# Reading a minibinder's interface with 1,3-propanediol dehydrogenase

The target is 1,3-propanediol dehydrogenase from a bioreactor metagenome, possibly a single domain of it.

Target sequence: MPVSYQQKTAESREKVHNYQCLAGIAFDNVGLGMAHGISHAIGGMFDLGHGLANAIALPYVLEYNAQDHLVKEKLDRLARSINQPDFCVAIKNLNRALNIPTSFKDAGISKQLFEDNFKLLVENSLKGSTRVNPVKASEQDMANLLNSIFHGKEF

Starting minibinder: QNVRQLLRMLKRLLKHARRHGHDHGIREVLRRAIRFLERLLKHRDERIVQSLGMMALMVVIMVLEASDDDDDDDIERFIRELMRLRREFARRAR

In silico complex, binder last:
Amino acid sequence: MPVSYQQKTAESREKVHNYQCLAGIAFDNVGLGMAHGISHAIGGMFDLGHGLANAIALPYVLEYNAQDHLVKEKLDRLARSINQPDFCVAIKNLNRALNIPTSFKDAGISKQLFEDNFKLLVENSLKGSTRVNPVKASEQDMANLLNSIFHGKEF
Amino acid sequence: QNVRQLLRMLKRLLKHARRHGHDHGIREVLRRAIRFLERLLKHRDERIVQSLGMMALMVVIMVLEASDDDDDDDIERFIRELMRLRREFARRAR
């Protein structure tokens, strides 16, 4: 029996479990689920577009997740692969070079609308894909993170 | 060259995203990445071109993965193609 068929069958079962999440496998251990959760909450409220919201939130979510040692190790390997000292800083700088806003404020979300909807944003950002994030987030953790993204806090 | 291949792939993906009415934020990220790569290809230092090209590729993959709400098998296929290209970038970065 060909080894490739049995390997393919075992990998296919594992990949069937990960097939719906295959797009996340390459970076799954760094926690893209939380970026999706935040962007879904923001996009639903402010018509920002999920892709743009994800790009803005990404460096902040990865920085938050870097408190997990395994995530930090993976981010350091990613940084080395692109000859950068810090992956999260590199992504934020790339966003600037792409003319992608580096904060929700710069993306055009007013401070008033952000504050008026803040409690709901925290609640919604904790739902869905955020639940599979490698670092568990309390309401206060999410509140702090959303404020960092809105104001463009420096790393 | 990897960066030229990435540019072609992103242009195909943007064309697909326009035709199928995909999220305007995804289209905007793709447009900005394409413009960046076009400027990058004019740079003299090949190592800088490959490094920043790989960075742009990784951001695009992460944004697509995080934004994949649409049940679009073609988007998933594009992501897999981009991931294969990322491995080629990594192999040549040495």

Every structure and binding effect described here is a computational prediction, not a measurement.

## Around the end of helix 3

How does replacing binder Asp70 with Asn affect predicted affinity for the target?

Prediction: Affinity increases, and this mutant becomes the current lead. Position 70 lies in the acidic loop after helix 3, and neither side chain makes a lasting contact with the target. Removing a charge may ease repulsion within the loop, but the contacts do not explain the gain.

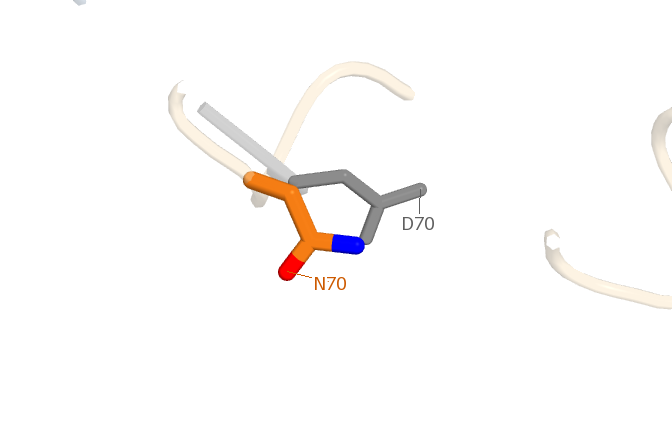
Asp70 to Asn, with no target residue near enough to draw; close-ups show the old side chain in gray, the new in orange and target residues in blue. Only one of the repeated predictions is pictured each time, with dashes for its possible hydrogen bonds; only those that persist from model to model count as bonds in the text.

Does combining His24 to Trp with Val63 to Met raise, lower or preserve predicted binding?

Prediction: It lowers it sharply, and the mutant cannot be placed reliably on the target. In the current lead, His24 on helix 2 has no persistent contact, while Val63 on helix 3 rests against target Gly51 and Ala55. Such small residues let a helix approach closely, so a longer Met may not fit, though the bulky Trp could also be responsible.

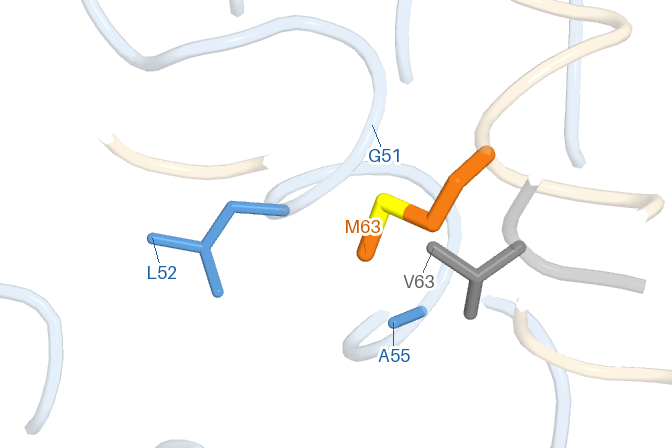
Val63 to Met beside target Gly51, Leu52 and Ala55.

Would Glu65 to Ile be expected to strengthen the binder's grip?

Prediction: No, it weakens the grip greatly. Glu65, near the end of helix 3, only grazes target Cys21 and Leu32. Ile instead settles against target Tyr19 and Phe27, and the binder shifts. Helix 4 gains contacts with target Tyr19 and Leu22, but binder Asp23, Val29 and Phe36 lose their packing with target His50, Leu52 and Leu94, respectively. The new nonpolar contacts apparently fail to repay those losses.

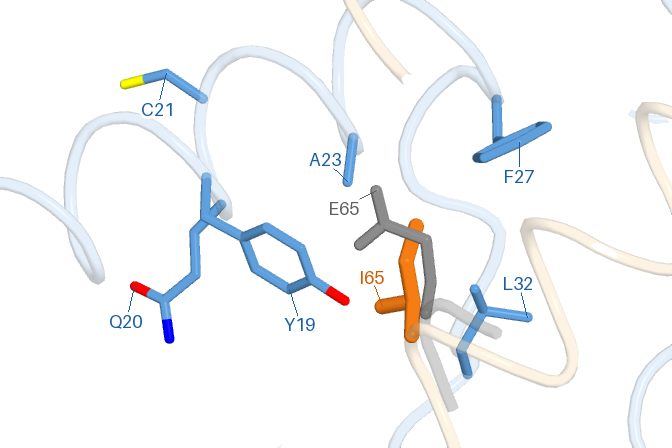
Glu65 to Ile among target Tyr19, Cys21, Phe27 and Leu32.

## Helices 2 and 4

Is the mutant carrying Gly25 to Tyr and Arg32 to Met predicted to bind better than, worse than or the same as the current lead?

Prediction: Much worse, with no dependable binding arrangement. Both positions are on helix 2. Gly25 skims target Gly49, Gly51 and Leu52, where there may be little room for a ring. Arg32 lies against target Leu98 and Asn99 and hydrogen-bonds to the Asn99 backbone, a bond the Met side chain cannot donate. Either replacement could account for the loss.

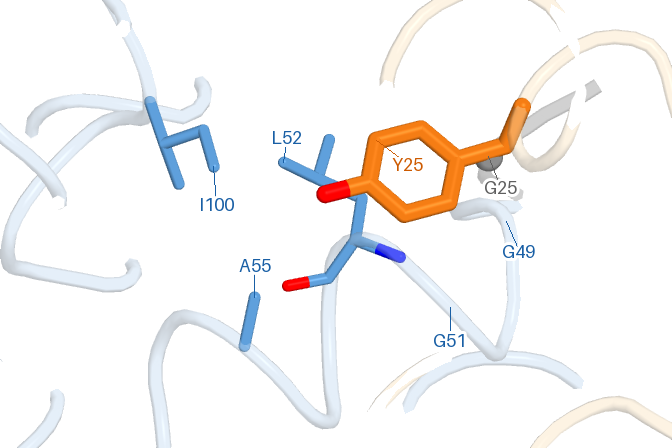
Gly25 to Tyr near target Gly49, Gly51 and Leu52.

What effect does Glu76 to Arg have on computed affinity?

Prediction: There is no discernible effect, and the current lead stays. Glu76 on helix 4 hydrogen-bonds to target His17, whereas Arg finds no regular partner here. Binder Asp68 gains a hydrogen bond to target His36, while binder Ala66 and Ser67 lose theirs to target His36 and Asn54. This polar edge seems able to rearrange at little cost.

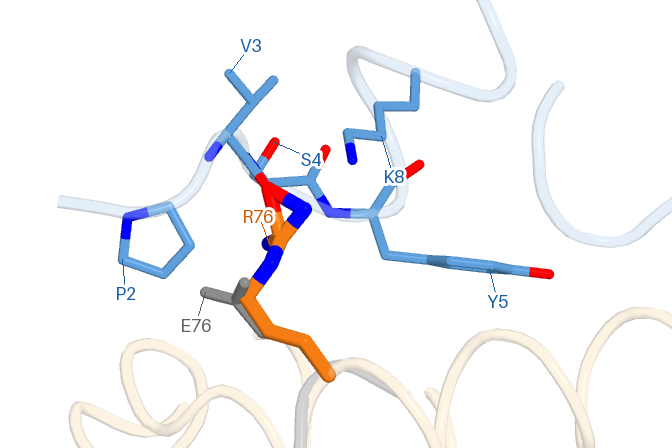
Glu76 to Arg, with the old binder overlaid on the new pose, near target Val3, Tyr5 and Lys8.

## The nonpolar face and the adjoining loop

Does Met62 to Tyr raise, lower or preserve modelled binding?

Prediction: It lowers it drastically, leaving the binder's position uncertain. Met62 on helix 3 nestles among target Phe27, Leu32, Leu58 and Phe87. Its flexible, nonpolar chain can follow the shape of that pocket, whereas Tyr probably forces in a rigid ring and a hydroxyl that is costly to bury.

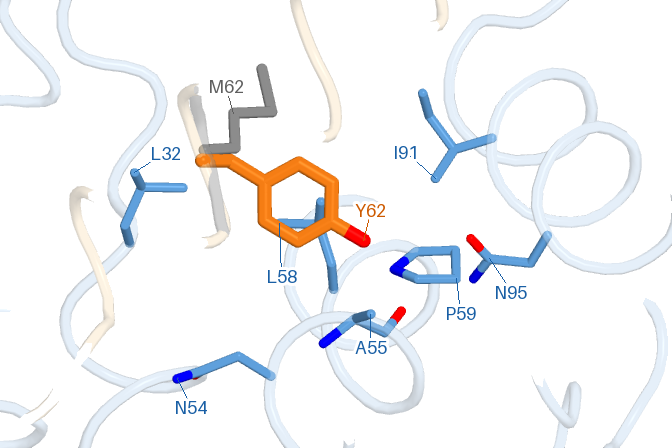
Met62 to Tyr, overlaid on the earlier design's pose, with target Leu32, Ala55, Leu58 and Ile91.

Would Ala56 to Trp tighten the predicted hold on the target?

Prediction: No, it weakens it severely, and no trustworthy complex emerges. Ala56 on helix 3 just brushes target Leu94. A light contact need not mean spare room: Trp may collide with the target or with the binder's own neighboring helix.

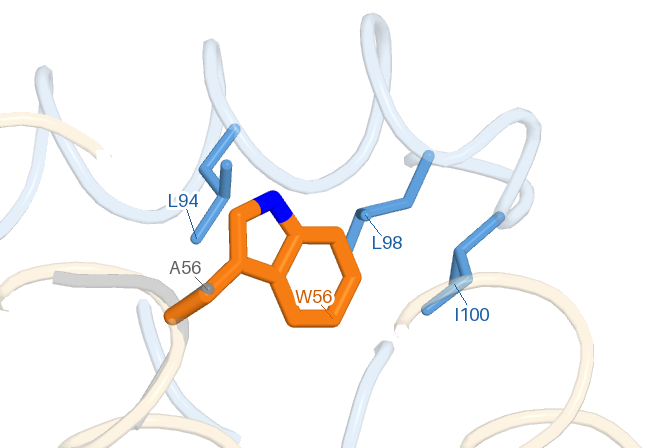
Ala56 to Trp, overlaid on the earlier design's pose, near target Leu94, Leu98 and Ile100.

Is the Phe36 to Met mutant expected to bind better, worse or the same?

Prediction: Far worse, with no settled placement on the target. Phe36 on helix 2 covers target Leu94, Ala97 and Leu98. Met is also nonpolar, but it is narrower and more flexible, which suggests that this patch needs the broad, firm surface of the ring.

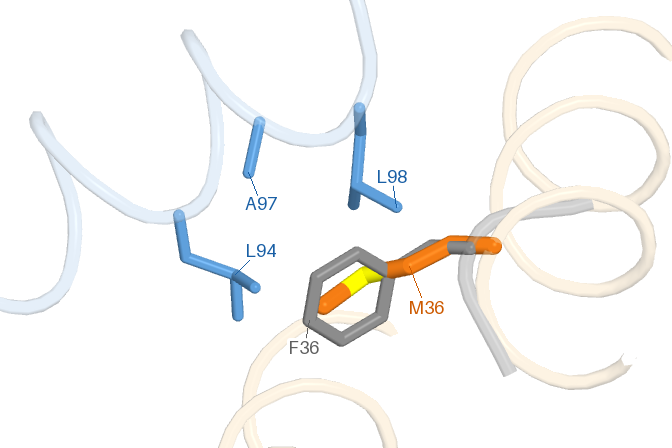
Phe36 to Met facing target Leu94, Ala97 and Leu98.

How does Asp68 to Gly affect predicted affinity?

Prediction: Affinity is about unchanged, and the replacement is not kept. In the current lead, this loop residue has no consistent partner on the target. Gly comes only lightly against target His36, and binder Glu65 picks up a contact with target Ile25. The Asp side chain appears dispensable in this setting.

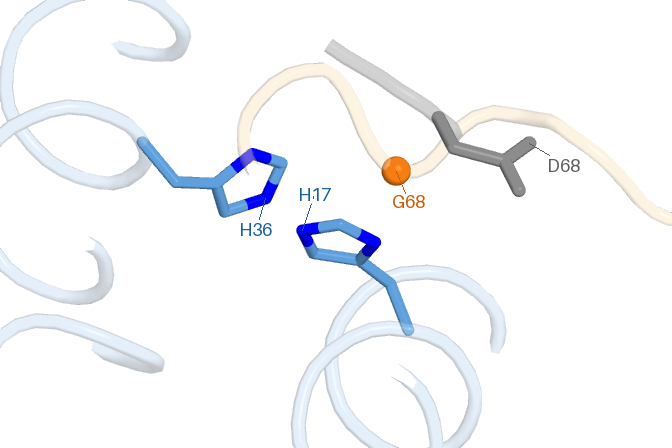
Asp68 to Gly near target His17 and His36.

## The flanks of helices 2 and 3

Do Gly25 to Thr and Ser51 to Leu together raise, lower or preserve computed binding?

Prediction: They lower it greatly, and the model finds no convincing fit. Thr adds a branched side chain where Gly25 passes close to target Gly49, Gly51 and Leu52. Leu removes the hydroxyl through which Ser51, early in helix 3, can hydrogen-bond to the backbone of target Ile82. Crowding is plausible at either site, and the two effects cannot be separated.

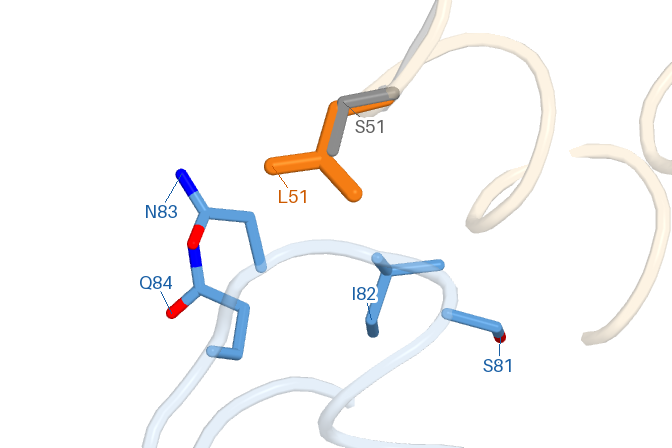
Ser51 to Leu, overlaid on the earlier design's pose, beside target Ser81, Ile82 and Asn83.

Would Ser51 to Asp combined with Glu65 to Asp strengthen the modelled grip?

Prediction: No, the grip is much weaker, and how the mutant would sit is unclear. Unlike Ser, a charged Asp cannot donate a hydrogen bond to the backbone of target Ile82. At position 65, Asp keeps the charge but shortens a side chain that only just reaches target Cys21 and Leu32. Asp also favors helices less than Glu does, so either replacement may contribute.

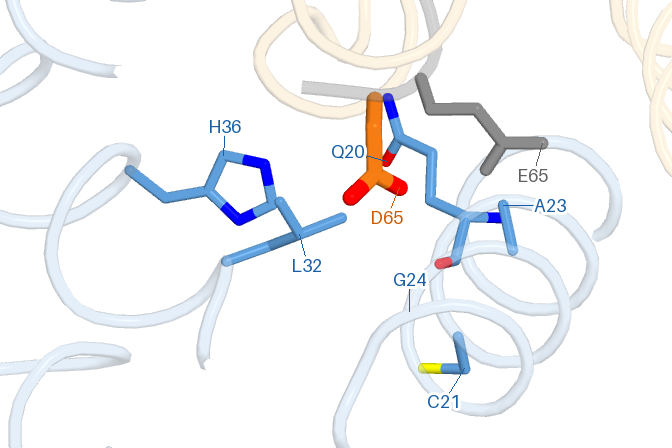
Glu65 to Asp near target Cys21, Ala23, Leu32 and His36.

With Gly25 to Ser and Phe36 to Tyr, is predicted binding better, worse or the same?

Prediction: Far worse, again without a reliable complex. Tyr keeps the ring but brings a hydroxyl to the nonpolar patch of target Leu94, Ala97 and Leu98. Even Ser may be too large for the close approach at position 25. Every mutant that replaces Gly25 has fared badly, but each carries a second replacement, so the case for Gly is only suggestive.

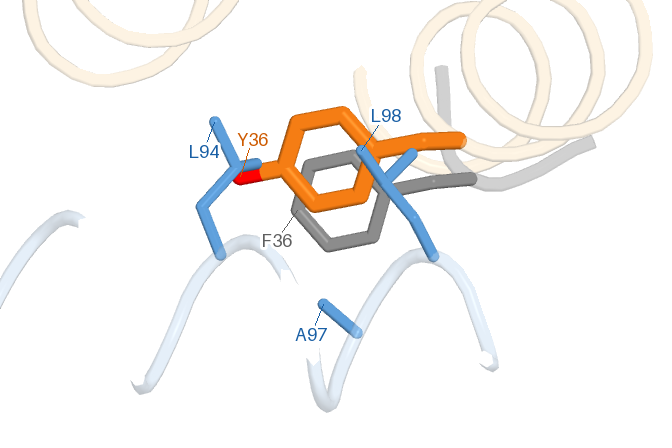
Phe36 to Tyr facing target Leu94, Ala97 and Leu98.

What do Ile61 to Met and Glu65 to Gln together do to expected affinity?

Prediction: Affinity decreases. On helix 3, Ile61 leans on target Phe27, and Met does not maintain that contact. Gln65 packs more closely with target Leu32 than Glu does, but the backbone of binder Ala66 loses its hydrogen bond to target Asn54. The losses probably outweigh the gain, though neither replacement is tested alone.

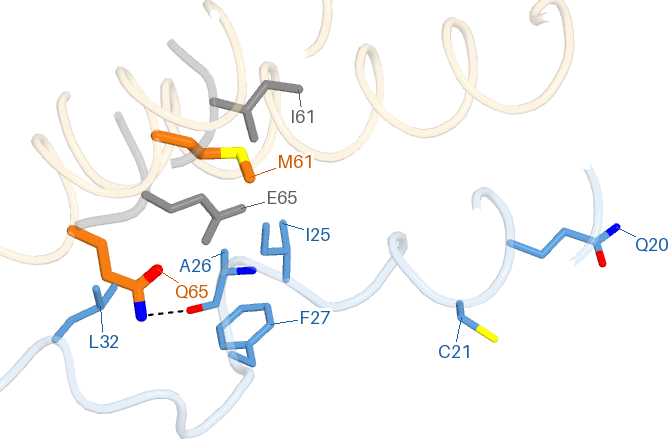
Ile61 to Met and Glu65 to Gln near target Cys21, Ile25, Phe27 and Leu32.

## Along helices 3 and 4

Does pairing Ile48 to Lys with Glu76 to Arg raise, lower or preserve predicted binding?

Prediction: It raises it, and both replacements join Asn70 in the current lead. Neither Ile nor Lys at position 48, on helix 3, stays in contact with the target. Arg76 now keeps the hydrogen bond to target His17 and also packs against it.

Elsewhere, binder Glu65 meets target Leu32, Asp68 bonds to target His36, and Arg86 bonds to the backbone of target Ala26. Binder Ala66 and Ser67 give up their bonds to target His36 and Asn54. Since Arg76 alone makes little difference, Lys48 probably matters, by itself or in combination, but its contacts do not show how.

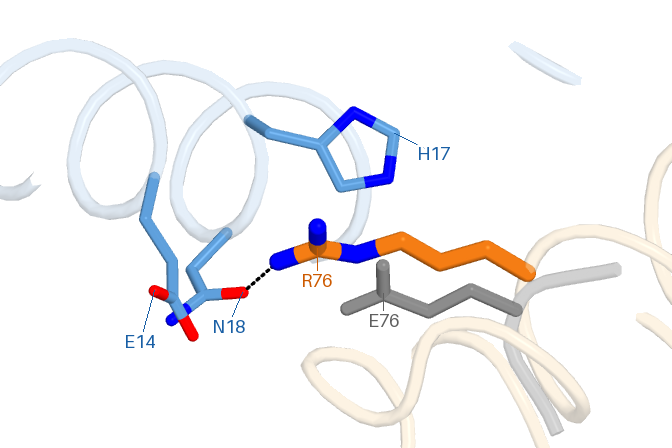
Glu76 to Arg beside target Glu14, His17 and Asn18.

Would Glu65 to Ile strengthen the computed grip of this new lead?

Prediction: No, it weakens it greatly. Here Glu65 hydrogen-bonds to the backbone of target Ala26 and lies against target Leu32. Ile contacts target Leu22, Ala23 and Leu32 but cannot make that bond, and the bonds from binder Asp68 to target His36 and binder Arg86 to target Ala26 also disappear. In both settings, Ile seems to buy local packing at the expense of contacts elsewhere.

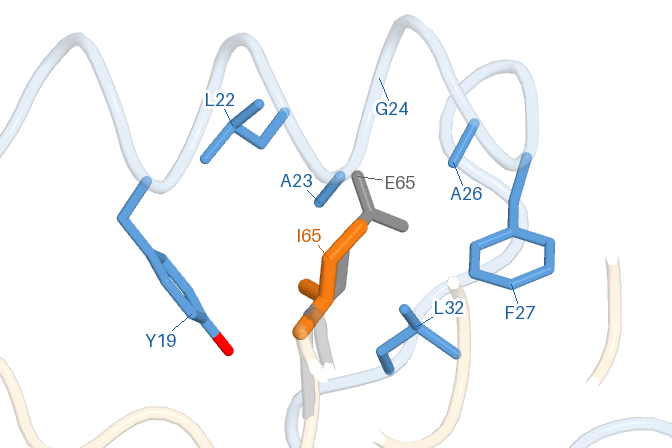
Glu65 to Ile among target Leu22, Ala23, Ala26 and Leu32.

Is the Met55 to Leu mutant predicted to bind better than, worse than or the same as the current lead?

Prediction: Much better, and it becomes the current lead. Met55 on helix 3 sits against target Ile82, Ala90 and Leu94. Leu keeps these partners and adds target Phe87, while binder Arg32 gains packing with target Ile100. Binder Ser51 loses its bond to the target Ile82 backbone, bonding instead to target Asn83. The branched, less flexible Leu probably fills this hollow more snugly at nearly the same size.

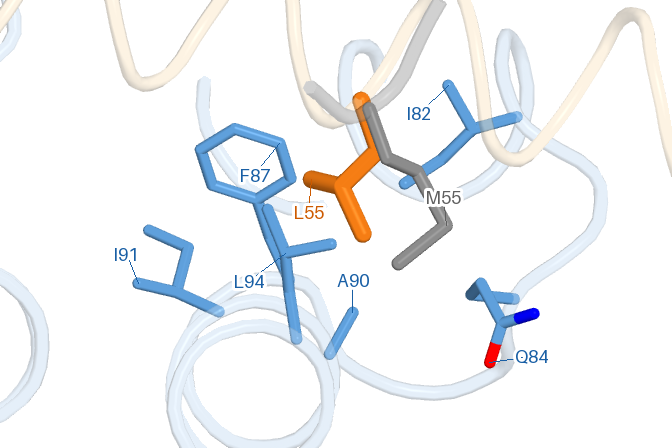
Met55 to Leu among target Ile82, Phe87, Ala90 and Leu94.

## What the target wants from a binder

The best design carries Ile48 to Lys, Met55 to Leu, Asp70 to Asn and Glu76 to Arg. It is predicted to bind far better than the starting design, with a confidently modelled interface.

Final sequence: QNVRQLLRMLKRLLKHARRHGHDHGIREVLRRAIRFLERLLKHRDERKVQSLGMLALMVVIMVLEASDDNDDDDIRRFIRELMRLRREFARRAR

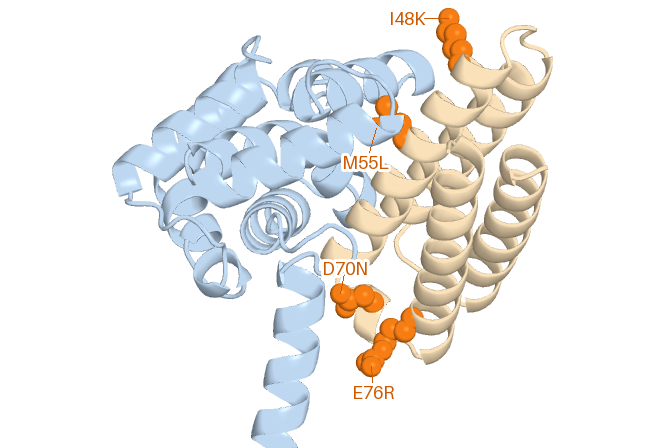
The whole final complex, with the target in pale blue, the binder in pale orange and the side chains that differ from the start as orange spheres.

The predictions favor closely fitted nonpolar side chains at the center. Single replacements support binder Leu55 against target Ile82, Phe87, Ala90 and Leu94, a flexible Met62 in the pocket around target Leu58, and an aromatic Phe36 over target Leu94, Ala97 and Leu98. Binder Val29, Met54, Met58, Val59, Ile61 and Val63 complete this face, though none is tested alone.

At the rim, the predictions favor polar side chains: binder Asp23 by target His50 and Gly51, Arg32 by target Asn99, Ser51 by target Asn83, and Arg86 by target Ala26. Binder Arg76, by target His17, helps only in the mutant that also has Lys48. Asn70 is favored without any steady contact, and Glu is the best residue tried at position 65.

The predictions argue against large rings at binder positions 56 and 62, Met at 36 and Ile at 65. Less firmly, because the evidence comes from paired replacements, they discourage any side chain at Gly25 and a bulky or acidic one at Ser51.